User: What surface does this minibinder cover on its target, a HEAT repeat domain-containing protein from the Terrabacteria group?

Target: MKFIYSPLPEFSDRPTVNELVEKLLEPEFSEVTEELLVLPLAVGENFPDWKYAQDICLRLAEHNNNQIRANACLGLAYIARTKGKLEKHLVKPILLRELRSQTEWRWRVEDAIQDINIYLQWHLAFKHLETS

Starting binder: MKEYLKEAKKQIREYSKDKKIVELAEEVIDEMSELVEENSDDDILASVFFRAFVYLVQKGLTREEYVETIERLLVNDGYKVVN

Expert: It covers the target's N-terminal strand, K2 to Y5, and a helical face that includes Y78, W107, D111, D115, I118 and Y119. The binder's C-terminal strand pairs with the target strand, while its third and fourth helices meet the helical face. All structures and binding effects here are computed, so they are presumably sensible estimates, but none is a measurement.

User: How does a candidate with the binder mutations S47V and Y79I fare?

Expert: It scores far below the starting design, which stays in place. In helix 3, S47 hydrogen-bonds to target Y119, and on the binder's strand, Y79 lies against target F3, I4 and Y5. Valine lacks the hydroxyl and isoleucine the broad ring. Either loss could matter, but the candidate cannot be placed reliably on the target, so its contacts are unknown.

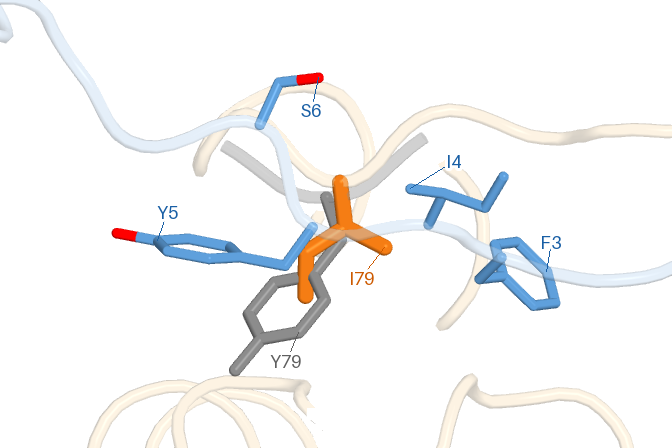
Binder mutation Y79I, with the old side chain gray, the new one orange, and target F3, I4, Y5 and S6 blue. These views use one predicted model apiece and draw its polar contacts as dashes; only those that persist from model to model count as bonds in the text.

User: What about I44L with T62S?

Expert: This pair is predicted to improve binding, and both mutations carry forward. Position 44 in helix 3 rests against target Y5 before and after, while loop position 62 has no lasting target contact. Binder S47 loses its hydrogen bond to target Y119. Leucine may fit the Y5 ring better, though neither mutation is tested alone.

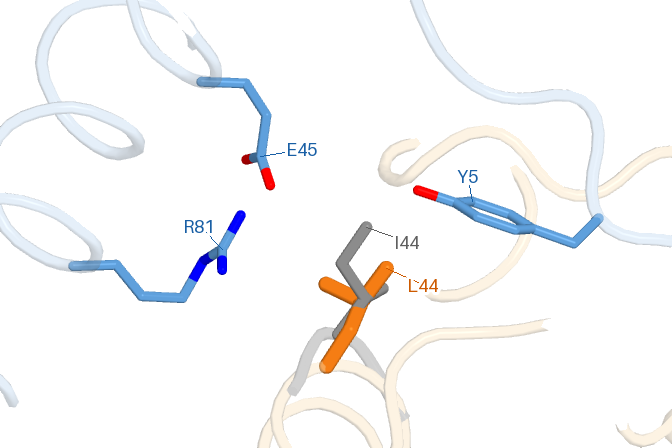
Binder mutation I44L with target Y5, E45 and R81.

User: What does E68K do on top of that?

Expert: It scores above the best design so far and takes its place. Neither glutamate nor lysine at this helix 4 position keeps in touch with the target, so the contacts do not explain the gain.

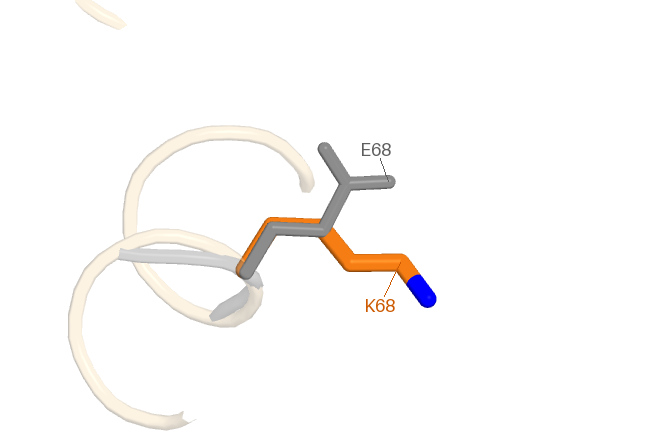
Binder mutation E68K, with no target residue near enough to draw.

User: And E71W, in the same helix?

Expert: Predicted binding is about unchanged, so E71 stays. The glutamate lies against target F3, and tryptophan keeps that contact while also reaching target M1. Covering more of the target's chain end apparently adds little.

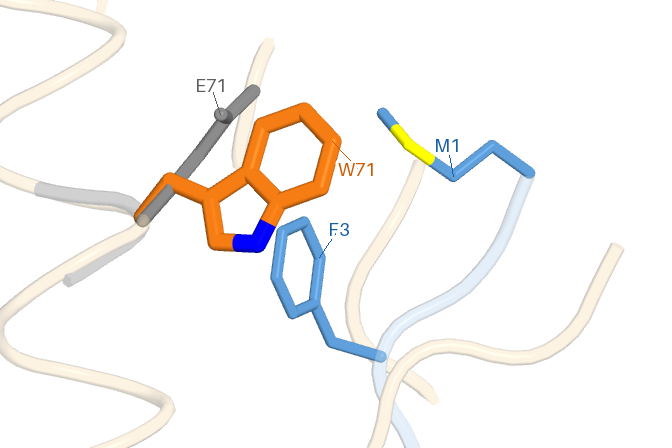
Binder mutation E71W beside target M1 and F3.

User: What happens with D77I?

Expert: The mutation is predicted to impair binding and is dropped. D77, in helix 4, both touches target Y78 and hydrogen-bonds to it, whereas isoleucine only grazes target Y5 and Y78. Binder V36 gains contact with target F3, and binder E37 bonds to the backbone of target Y5, but these seem not to make up for the lost bond.

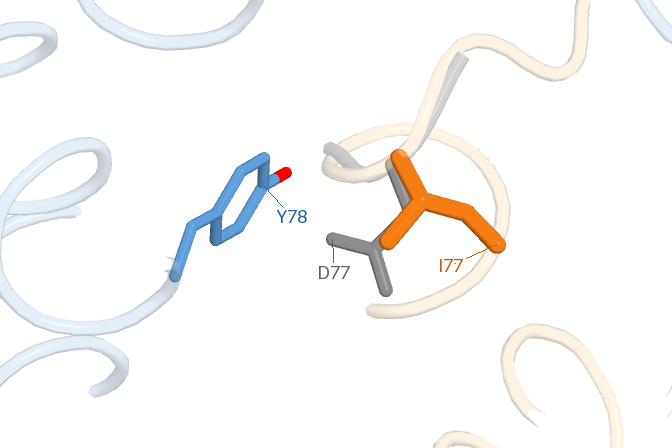
Binder mutation D77I next to target Y78.

User: How does E71Y compare?

Expert: It scores roughly level with the best design so far and is not adopted. Like tryptophan, tyrosine adds target M1 to the contact with F3. Meanwhile, binder Y79 loses touch with target I4, and binder K80 loses a salt bridge to target E34. Neither aromatic ring offers a clear advantage here.

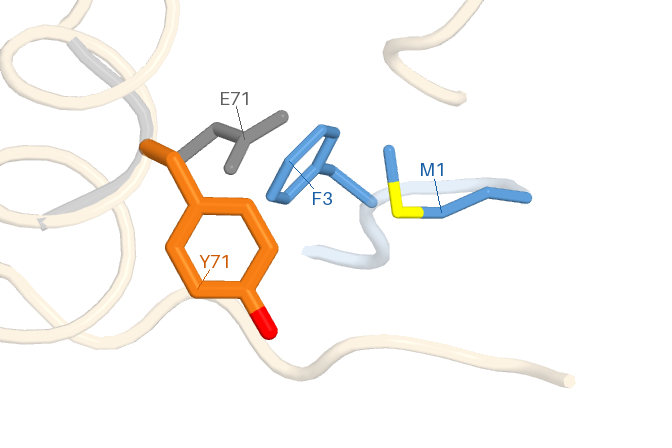
Binder mutation E71Y alongside target M1 and F3.

User: What about D77L?

Expert: This candidate scores below the best design so far, so D77 remains. Leucine sits against target Y78 but cannot hydrogen-bond to it. The gains at binder V36 and E37 recur, and binder Y55 bonds to the backbone of target D111. Since both hydrophobic replacements fall short, the polar bond probably matters more than simply covering the ring.

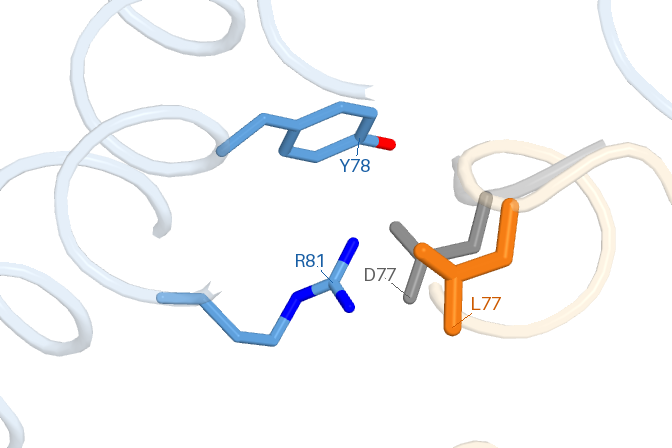
Binder mutation D77L with target Y78 and R81.

User: Suppose R72E and K80N come together?

Expert: They are predicted to impair binding severely, and neither is kept. R72 in helix 4 leans on target W107 and forms a salt bridge with D111. On the binder's strand, K80 pairs with the backbone of target I4, touches target S6 and bridges to target E34. The candidate's binding arrangement is too uncertain to read, but removing positive partners from two target acids is a plausible cause.

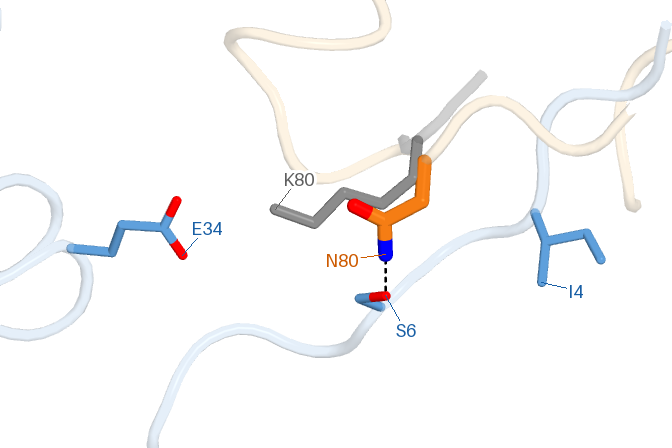
Binder mutation K80N near target I4, S6 and E34.

User: How about R51I with L73R?

Expert: The pair scores far below the best design so far and is set aside. R51 in helix 3 lies across target D115, I118 and Y119, forming a salt bridge with D115. Isoleucine avoids the like charge of target R81, but gives up that bridge and the Y119 contact. In helix 4, the new R73 keeps leucine's contact with target D111 and bridges to both D111 and D115, while binder D77 loses its packing against target Y78. New salt bridges evidently guarantee nothing, though either mutation could be responsible.

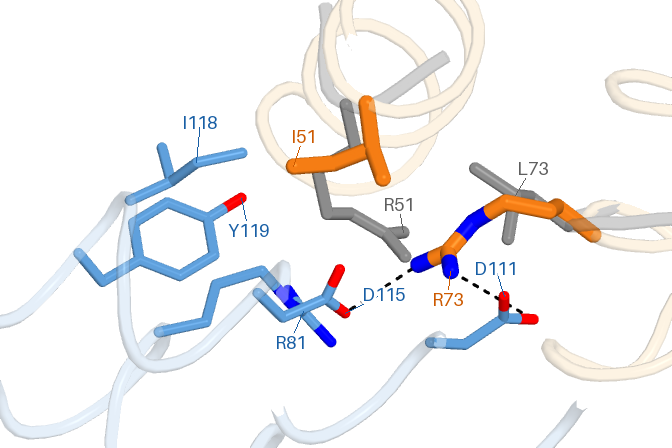
Binder mutations R51I and L73R among target R81, D111, D115, I118 and Y119.

User: And K59T with L73E?

Expert: Together they are predicted to impair binding greatly, so both are discarded. K59 in helix 3 only brushes target F126 and K127, while L73 sits against target D111. No dependable complex emerges for the candidate. A glutamate beside D111 could be repelled, but its effect cannot be separated from the threonine's.

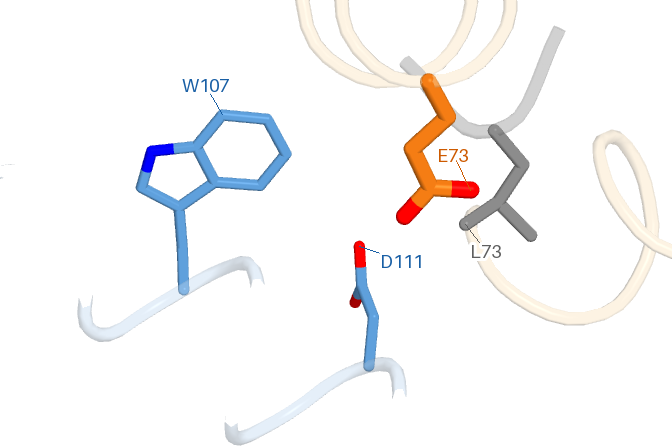
Binder mutation L73E beside target W107 and D111.

User: What does K59Q do?

Expert: It is predicted to improve binding and joins the best design so far. The lysine's glancing contact with target F126 and K127 gives way to an equally faint one with target H128, and binder N76 loses contact with target W107. Removing a positive charge near K127 may help, but the contacts offer no clear explanation.

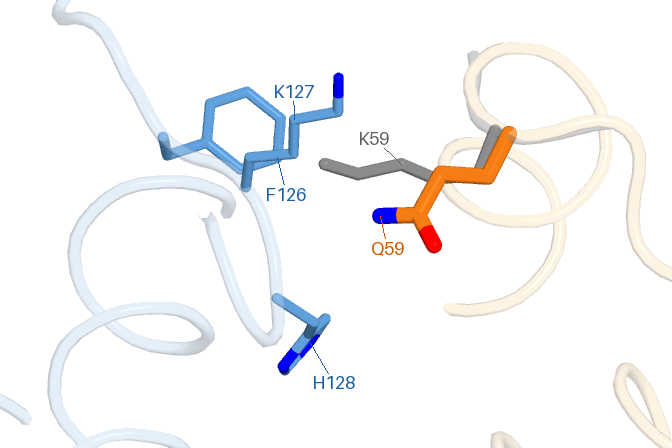
Binder mutation K59Q with target F126, K127 and H128.

User: What comes of L35E plus E37D?

Expert: This candidate scores above the best design so far, and both mutations are retained. Position 35 in helix 2 and loop position 37 keep their backbone hydrogen bonds to target F3. The shorter D37 still touches target I4 but loses a bond to the backbone of target Y5.

Farther away, binder Y55 trades its bond to the side chain of target D111 for bonds to that residue's backbone and to target D115. Binder Q59 also gains a bond to target Q114. This rearrangement may contribute, though neither mutation can take the credit alone.

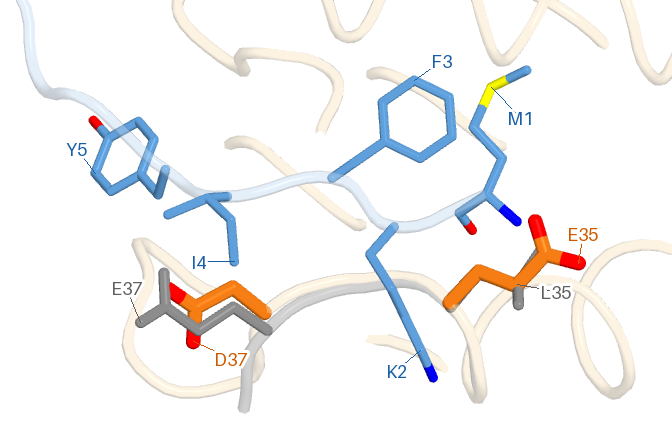
Binder mutations L35E and E37D along target M1, K2, F3, I4 and Y5.

User: How does E71A fare?

Expert: It scores far below the best design so far, which keeps E71. Alanine still touches target F3, and binder M32 and E35 gain contacts with target F3 and M1, respectively. However, the bonds from binder Y55 to target D115 and from binder Q59 to target Q114 disappear. Since tryptophan and tyrosine are tolerated in an earlier design, position 71 may need size more than charge.

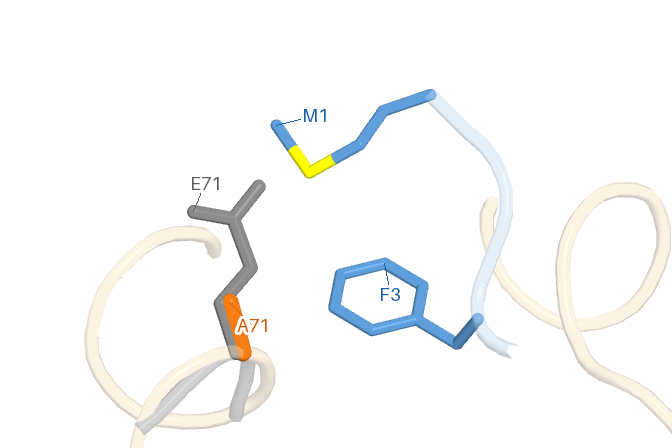
Binder mutation E71A next to target M1 and F3.

User: What about K19E with D41N?

Expert: The combination is predicted to impair binding sharply and is left behind. Position 19 in helix 2 has no stable target contact in either form. In the binder's loop, D41 sits near the like-charged target E45, whereas asparagine rests against target Y5. That looks favorable locally, but binder Y55 reverts to the side chain of target D111, and binder Q58 replaces Q59 as the partner of target Q114.

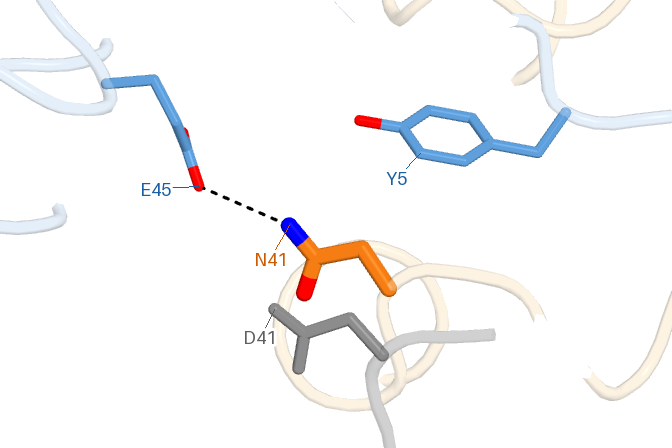
Binder mutation D41N with target Y5 and E45.

User: And D41N alone?

Expert: It also scores far below the best design so far, so D41 stays, and the drop does not require K19E. Asparagine again meets target Y5, with the same shifts at binder Y55, Q58 and Q59. Aspartate might hold the loop in a useful shape, although the local contacts do not show why relieving an apparent repulsion is so costly.

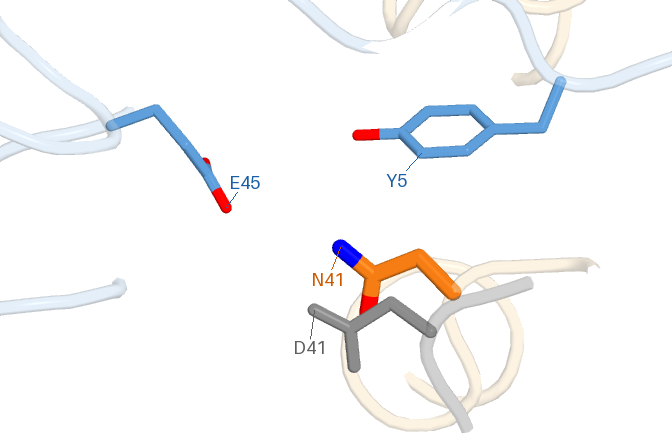
Binder mutation D41N on its own, near target Y5 and E45.

User: What happens with V81D?

Expert: It is predicted to impair binding and is not kept. On the binder's strand, valine lies against target F3, while aspartate touches both target K2 and F3. A carboxylate probably suits the aromatic ring, and the strand itself, less well than valine. The bonds from binder Y55 to target D115 and from binder Q59 to target Q114 are lost here too.

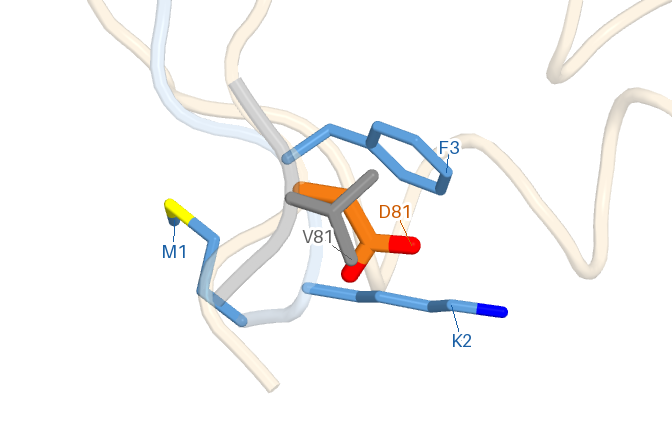
Binder mutation V81D beside target M1, K2 and F3.

User: Which design is best overall?

Expert: The one carrying L35E, E37D, I44L, K59Q, T62S and E68K. It scores far above the start, and its interface is predicted with confidence.

Final binder: MKEYLKEAKKQIREYSKDKKIVELAEEVIDEMSEEVDENSDDDLLASVFFRAFVYLVQQGLSREEYVKTIERLLVNDGYKVVN

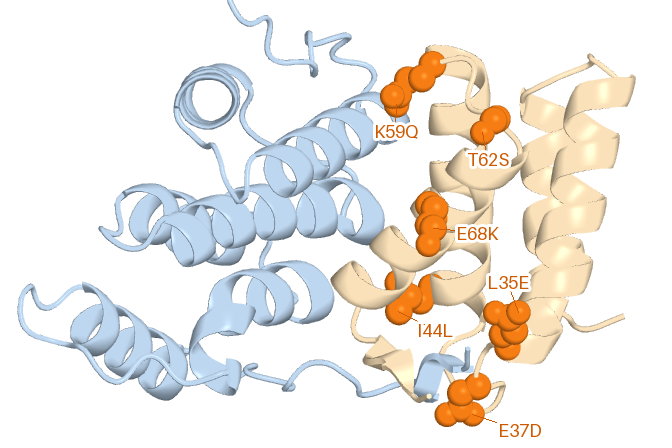
The whole final complex, with the target pale blue, the binder pale orange, and side chains that differ from the start as orange spheres.

User: So what does this target want from a binder?

Expert: Along the target's N-terminal strand, the predictions favor backbone pairing through binder positions 35, 37, 78, 80 and 82. They also favor hydrophobic cover for target F3, I4 and Y5, supplied by binder L44, L74, Y79 and V81, with a sizeable side chain at binder position 71.

On the helical face, they favor matched polar partners. Binder R51 and R72 pair with target D115 and D111, binder D77 hydrogen-bonds to target Y78, and binder Y55 bonds to target D111 and D115. In the final model, the binder's neutral Q59 bonds to target Q114 and K127.

In the binder, the predictions disfavor isoleucine or leucine at 77, alanine at 71, asparagine at 41 and aspartate at 81. With less certainty, because these mutations come only in pairs, they also argue against a charge at 73 and against replacing S47, R51, R72, Y79 or K80.